Side-chain swaps in a nanobody against a YkoF-type protein

Our target is a protein from Clostridia, or possibly one domain of it, annotated as containing a putative thiamin/hydroxymethyl pyrimidine-binding YkoF domain.

Target sequence: MPSCQFSLYPLGTGDLSPIIDKALEQLKDMGLQYEMGNMSTVFYGSSEEVFTALKRMYEAVSMHPVVMNFTVSNACPVAPKGKDKS

Starting nanobody, 120 residues: QVQLVESGGGLVQAGGSLRLSCAASGSISEFDTLGWYRQAPGKQREVVATSSSSGRLYYADSVKGRFTISRDNDKNTVDLQMNNLKPEDTADYYCRALNYESYSYFTSYWGQGTQVTVSS

A model of the two together, with the target as the first chain:
Amino acid sequence: MPSCQFSLYPLGTGDLSPIIDKALEQLKDMGLQYEMGNMSTVFYGSSEEVFTALKRMYEAVSMHPVVMNFTVSNACPVAPKGKDKS
Amino acid sequence: QVQLVESGGGLVQAGGSLRLSCAASGSISEFDTLGWYRQAPGKQREVVATSSSSGRLYYADSVKGRFTISRDNDKNTVDLQMNNLKPEDTADYYCRALNYESYSYFTSYWGQGTQVTVSS
């Protein structure tokens, strides 16, 4: 399963949390698993889901000057840790 | 703590319509994301449509304009109206209820699935 690591760098603002939260909202709306780290966020999905999520996150924050950096890999051995109950 | 049961699947000709329903054993209003997912034979499970607790909707590009997700918090149901069905929509369809507990934690519940087959 593909994975994507991304970082957002909003420029010219001291309050980053609202901008980052708008990006995470896109992952939540798509129901994707993600893990937020200190310097980046990793999320998982099909190739189509990963690139759709990247586009949606960028568009959701693009009213601000931002830099978005990302790396996509199909070689990650495991999905993120979470609880599926079924 | 919640059980999800899908219904409404079946065989339909291309161009036809089906309505899938997901009945929950408890309140669905507390979940961050309710959605429908599908898995075709030999493929990964993929998101089809979701409804967030704040009212935002998401649709996969392949179903936009053809599928409509709706929820009824009083009946605890999440429905998927599927119009203009194509053979490519053939899959097992799963209902999911999801909470993001923290930035790195979530809890989700899956239904057992309902089969949709679209014949050409």

The site on the target takes in a helix carrying Glu25, Lys28, Asp29 and Met30, a turn from Gly31 to Gln33, and a strand from Tyr34 to Met36. A second helix supplies Glu49 and Arg56, and the starting nanobody also reaches the target's tail, Lys83 to Lys85. Numbering runs sequentially along each chain, with no antibody scheme.

Every structure and every gain or loss we discuss is computed, and none is measured. Swaps are always in the binder, and each variant is built on, and compared with, the best design so far, the incumbent.

Variant 1. Arg56 to Asp, Tyr58 to Ser, Tyr100 to Gln and Ser108 to Gln together rank far worse. No reliable pose emerges, so we reason from what is removed. In CDR2, binder Arg56 forms salt bridges with target Glu25 and Asp29, where an aspartate would probably be repelled. The two tyrosines also take their packing rings with them.

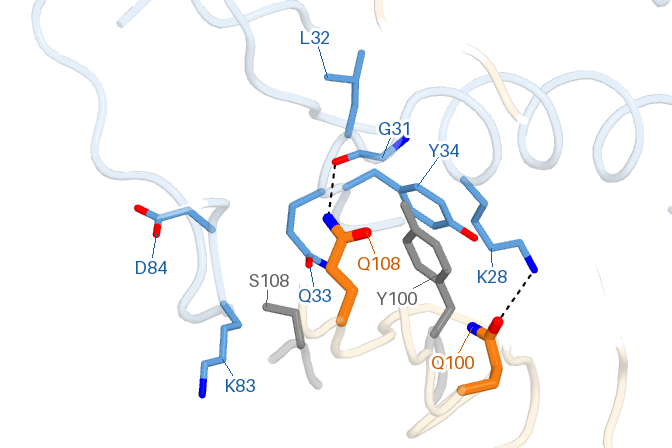
Tyr100 to Gln and Ser108 to Gln near target Lys28, Tyr34 and Asp84, with old side chains gray, new ones orange and target residues blue. Throughout, dashed lines are the polar contacts of just the one model drawn; the text follows the consensus of the predictions, so the two can differ.

Variant 2. Next come Thr50 to Arg, Tyr100 to Asp, Ser104 to Ile and Tyr109 to Gln, which the calculation strongly disfavors. The binder's placement becomes uncertain. Its small Thr50 had hydrogen-bonded to the backbone of target Asp29, a spot arginine may crowd, though any of the swaps could be responsible.

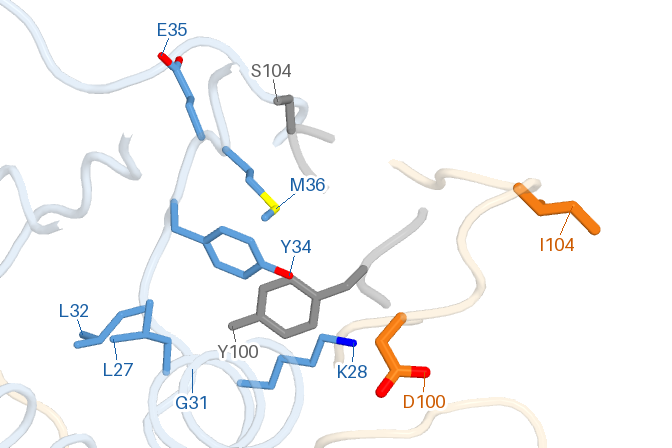
Tyr100 to Asp and Ser104 to Ile, overlaid on the earlier pose near target Lys28, Tyr34 and Met36.

Variant 3. Tyr103 to Arg, alone in CDR3, ranks better and becomes the incumbent. The tyrosine hydrogen-bonds to target Asp21 and packs on Leu24 and Met36. Arginine keeps that packing and turns the hydrogen bond into a salt bridge. A long chain with a positive tip seems to suit this hydrophobic patch beside an acid, even though binder Arg96 loses its bond to target Gly31.

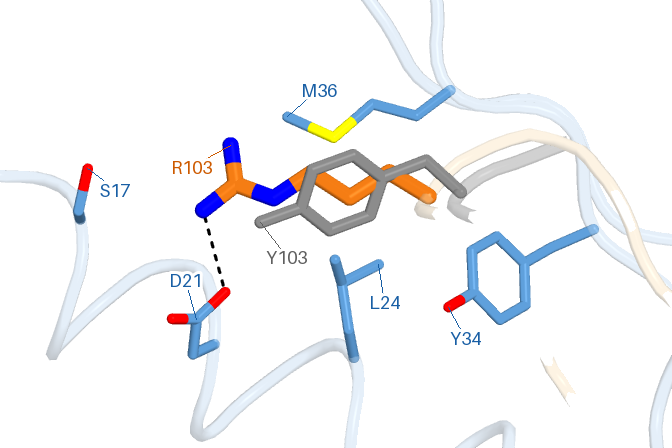
Tyr103 to Arg among target Asp21, Leu24 and Met36.

Variant 4. With Tyr58 to Trp, Phe106 to His and Thr107 to Trp, the design is far inferior by the score. Binder Trp58 adds target Arg56 to the Met30 contact, and His106 moves from target Gln33 to Tyr34. But Trp107 only grazes the tail where threonine had rested on Lys85, and binder Arg56 stops packing on target Glu25. These mixed changes do not explain so large a drop.

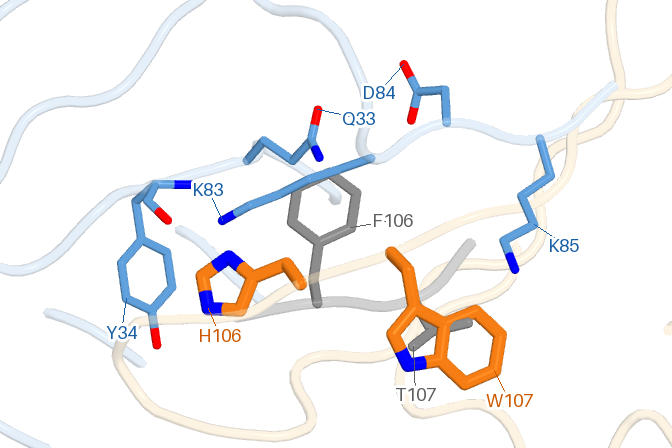
Phe106 to His and Thr107 to Trp beside target Gln33, Tyr34 and Lys83 to Lys85.

Variant 5. Arg96 to Ser, Leu98 to Ile and Phe106 to Trp are predicted to be about neutral, and the incumbent stays. The salt bridge from binder Arg96 to target Asp84 goes, isoleucine covers target Gly31 as leucine did, and tryptophan spreads from Gln33 over more of the strand and tail. Gains and losses may cancel, or neither may matter much.

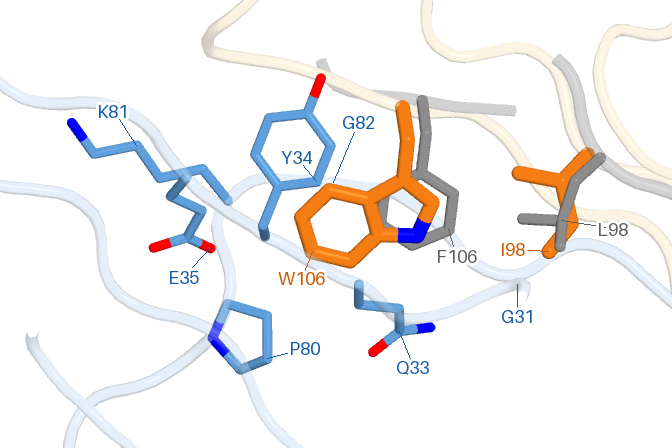
Phe106 to Trp and Leu98 to Ile near target Gly31, Gln33, Tyr34 and Pro80.

Variant 6. Tyr58 to Met, a single CDR2 swap, ranks worse. Methionine still packs on target Met30 and reaches target Arg56 too. Elsewhere, two hydrogen bonds to the target's backbone appear, but binder Tyr37 loses its bond to target Gly31 and binder Arg56 its packing on Asp29. Perhaps tyrosine's particular shape seats the neighboring residues better than a flexible chain does.

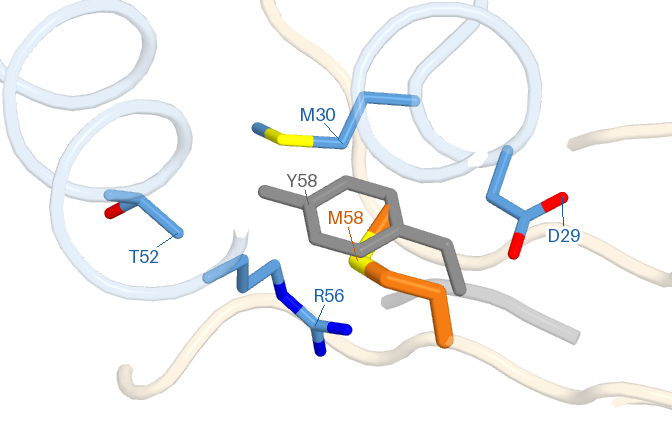
Tyr58 to Met beside target Met30, Thr52 and Arg56.

Variant 7. The combination of Arg96 to Glu, Tyr100 to Asn, Ser104 to Gly and Ser108 to Thr is predicted to be highly deleterious. It yields no trustworthy complex. Glutamate would put a like charge by target Asp84, and asparagine is probably too short to reproduce tyrosine's packing on target Lys28 and Tyr34.

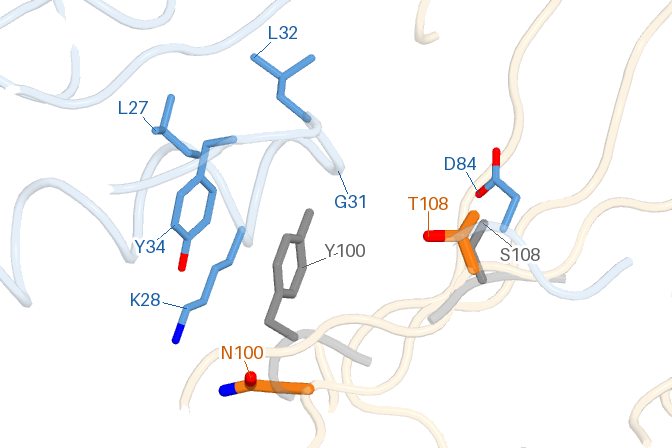
Tyr100 to Asn and Ser108 to Thr, overlaid on the earlier pose near target Lys28, Tyr34 and Asp84.

Variant 8. Taking Thr50 to Asn, Tyr58 to Ile and Arg96 to His leaves the design ranking much worse. The model cannot settle on a binding mode. The original residues meet target Asp29, Met30 and Asp84 respectively, and we cannot separate the three disturbances.

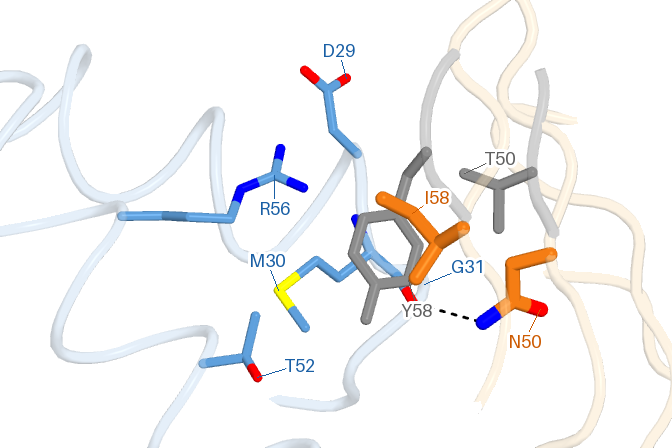
Tyr58 to Ile and Thr50 to Asn near target Asp29, Met30 and Gly31.

Variant 9. Tyr100 to Leu, by itself, is heavily disfavored by the calculation. One swap is enough to leave the pose in doubt. This CDR3 tyrosine packs on target Lys28 and Tyr34 and hydrogen-bonds to the backbone of Leu32. Leucine is hydrophobic but has neither a flat ring nor a hydroxyl, so we infer that the site wants one or both. That loss could also account for variants 1, 2 and 7.

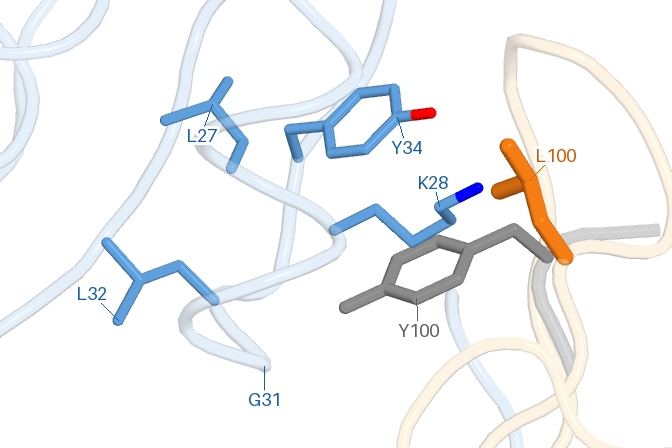
Tyr100 to Leu among target Lys28, Leu32 and Tyr34.

Variant 10. Ser52 to Glu, Tyr58 to Arg and Tyr105 to Gln give a markedly inferior design by the score. No dependable arrangement is found. Binder Ser52 just brushes target Asp29, and binder Tyr58 lies near target Arg56, so both new charges may face their own kind. The ring that packed on target Lys83 is gone as well.

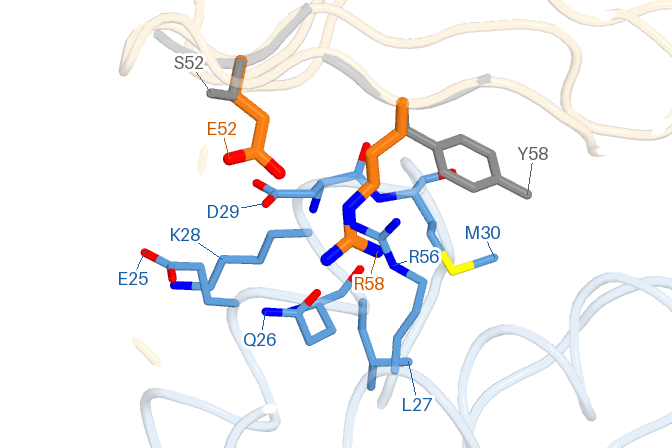
Tyr58 to Arg and Ser52 to Glu, overlaid on the earlier pose near target Asp29, Met30 and Arg56.

Variant 11. Here we have Ser52 to Asp, Arg56 to Ala, Tyr58 to Phe and Arg103 to Lys, and the result ranks far worse. The docking is unresolved. The last two swaps are conservative, while the first two add an acid and remove a base beside target Asp29. That makes charge a plausible, though unisolated, cause.

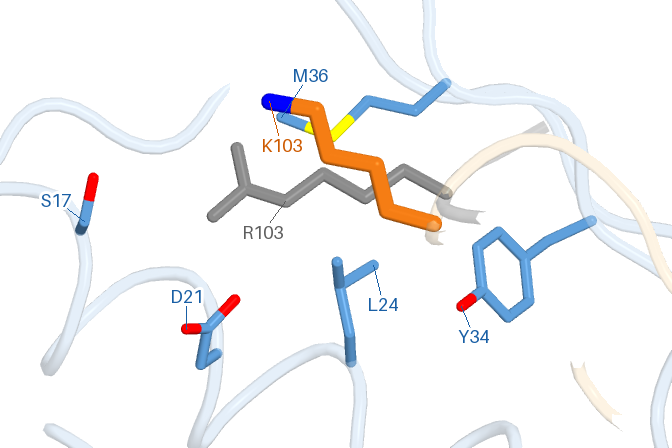
Arg103 to Lys, overlaid on the earlier pose near target Asp21, Leu24 and Met36.

Variant 12. The calculation sharply disfavors Arg56 to Lys, Leu98 to Asp and Ser104 to Thr. Lysine keeps both salt bridges, although it no longer packs on target Glu25. Binder Asp98 hardly reaches target Gly31, and binder Arg96 trades its Asp84 salt bridge for a bond to that glycine. Replacing a hydrophobic cover with a charge may be costly, and keeping the CDR2 salt bridges does not rescue the set.

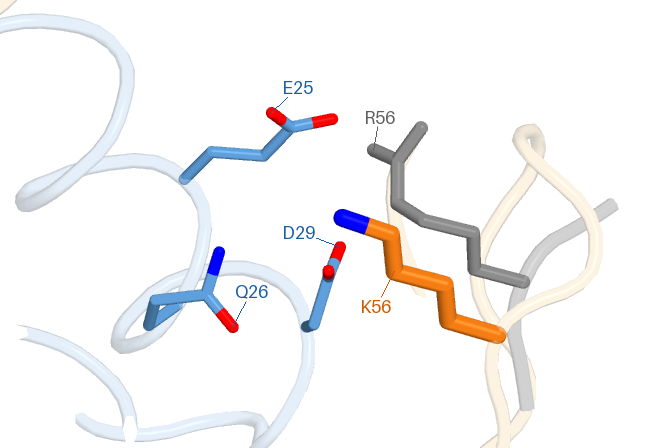
Arg56 to Lys facing target Glu25 and Asp29.

Variant 13. Tyr105 to Thr, Thr107 to Asp and Ser108 to Gly prove superior by the score, and all three carry forward. Binder Thr105 gives up the packing on target Lys83, which Asp107 takes over as it leaves Lys85. Gly108 loses serine's bond to target Asp84 but pairs its backbone with both Lys83 and Lys85. An acid and a flexible glycine may suit this lysine-rich tail, though no swap is tested alone.

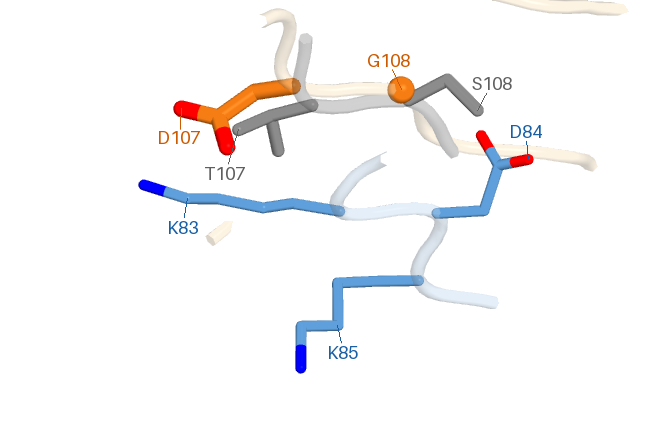
Ser108 to Gly and Thr107 to Asp along target Lys83, Asp84 and Lys85.

Variant 14. For Ser52 to Thr, Arg56 to Thr, Phe106 to Gly and Asp107 to Thr, the prediction is strongly deleterious. The binder has no convincing position. Threonine at 56 cannot form the salt bridges to target Glu25 and Asp29, and glycine at 106 cannot supply the ring that packed on target Gln33. Either loss could contribute.

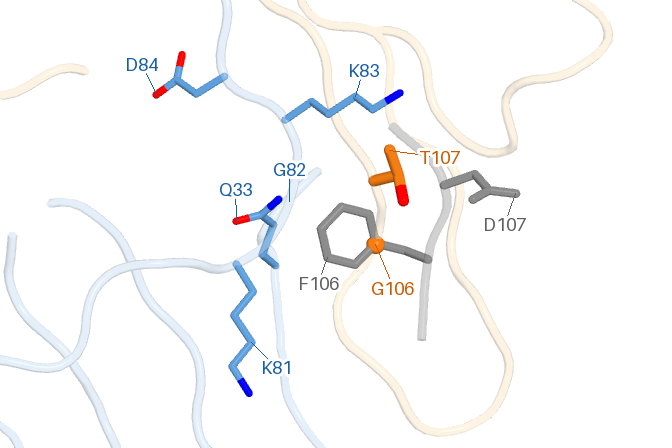
Phe106 to Gly and Asp107 to Thr near target Gln33, Gly82 and Lys83.

Variant 15. Tyr58 to His, Tyr100 to Trp, Ser104 to Asp and Gly108 to Glu rank much worse. Tryptophan preserves the packing on target Lys28 and Tyr34 but not the hydrogen bond to Leu32, and histidine keeps only target Met30. Binder Ser52 and Ser54 gain bonds to target Asp29, while framework Tyr37, Gln44 and Val47 each lose a contact. The binder may have shifted, and a ring at 100 is not enough in this company.

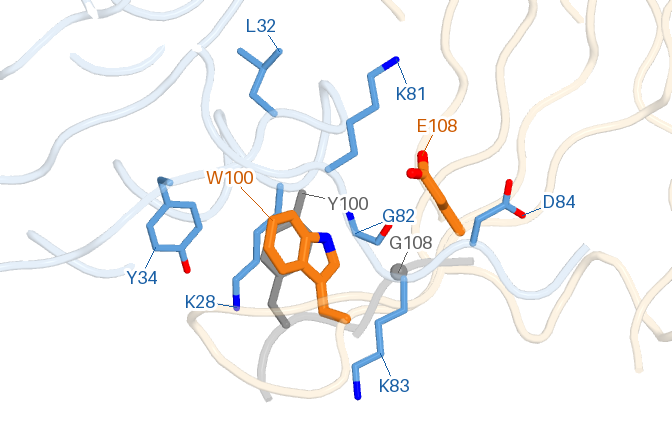
Tyr100 to Trp and Gly108 to Glu near target Lys28, Leu32, Tyr34 and Lys83.

Variant 16. Leu98 to Ile, Glu101 to Asp, Ser102 to Gly and Phe106 to Gln are favored by the calculation, giving a new incumbent. Isoleucine still covers target Gly31, while Asp101 and Gln106 make no lasting contact. Instead, the backbones of binder Gly102 and Thr105 bond to target Tyr34, and that of Arg103 to Met36. Arg103 surrenders its salt bridge and packing. The loop seems to gain by pairing with the target's strand, perhaps helped by glycine's flexibility, but the credit belongs to the set.

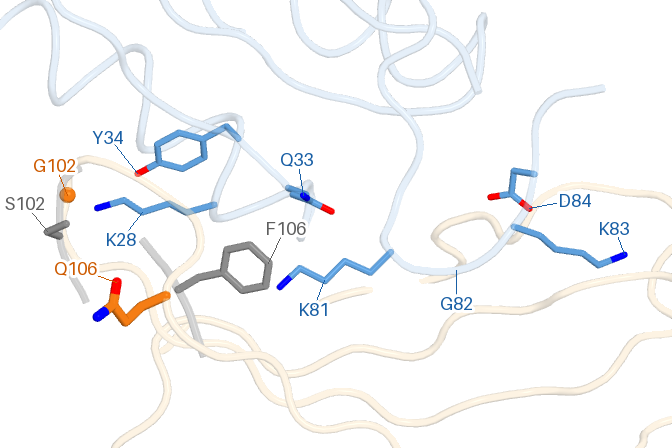
Phe106 to Gln and Ser102 to Gly near target Gln33, Tyr34 and Lys83.

Variant 17. Tyr58 to Arg, Ile98 to His and Tyr100 to Glu are far inferior by the score. The predicted complex is unreliable. Polar or charged groups replace three side chains that packed on target Met30, Gly31, Lys28 and Tyr34, and variant 9 suggests that losing Tyr100 could suffice.

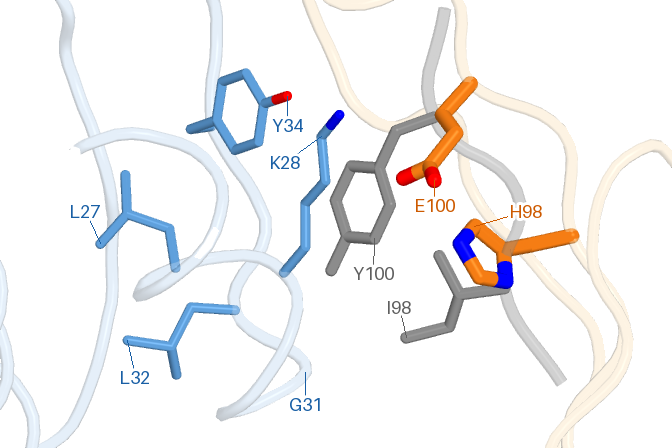
Tyr100 to Glu and Ile98 to His near target Lys28, Gly31 and Tyr34.

The best design overall is variant 16, which also carries the swaps of variants 3 and 13. It ranks far better than the start, and its interface is predicted with confidence.

Final sequence: QVQLVESGGGLVQAGGSLRLSCAASGSISEFDTLGWYRQAPGKQREVVATSSSSGRLYYADSVKGRFTISRDNDKNTVDLQMNNLKPEDTADYYCRAINYDGRSTQDGYWGQGTQVTVSS

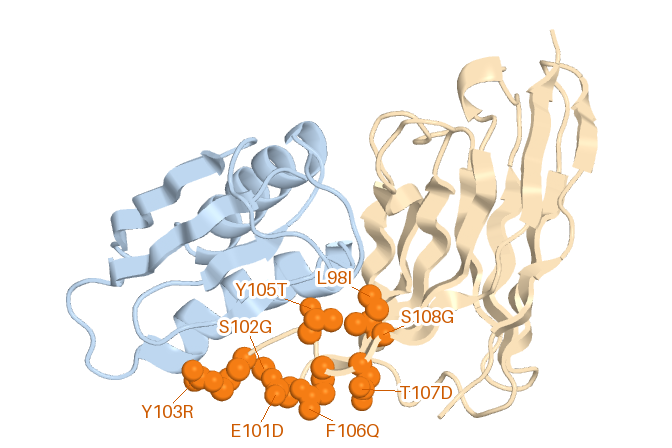
The final complex, with the target pale blue, the binder pale orange and the side chains that differ from the start as orange spheres.

So what does this target want? The predictions favor tyrosine at binder position 100, packed on target Lys28 and Tyr34 and bonded to the Leu32 backbone, and tyrosine at 58 against target Met30. Single swaps support both. They also favor keeping Arg56 opposite target Glu25 and Asp29, and leucine or isoleucine at 98 over target Gly31, although these were only changed in groups. Binder Thr33, Tyr37, Val47 and Thr50 complete the modelled interface with hydrogen bonds.

In CDR3, the best design sets Gly102, Arg103 and Thr105 along the target's strand, bonding through their backbones. Arginine outranks tyrosine at 103, yet its salt bridge proves dispensable in that design, as does steady contact with the target's tail. The predictions argue against replacing either key tyrosine and, more tentatively, against acids at binder positions 52, 56 or 98. Extra contacts alone are no guide, since several variants gain them and still rank worse.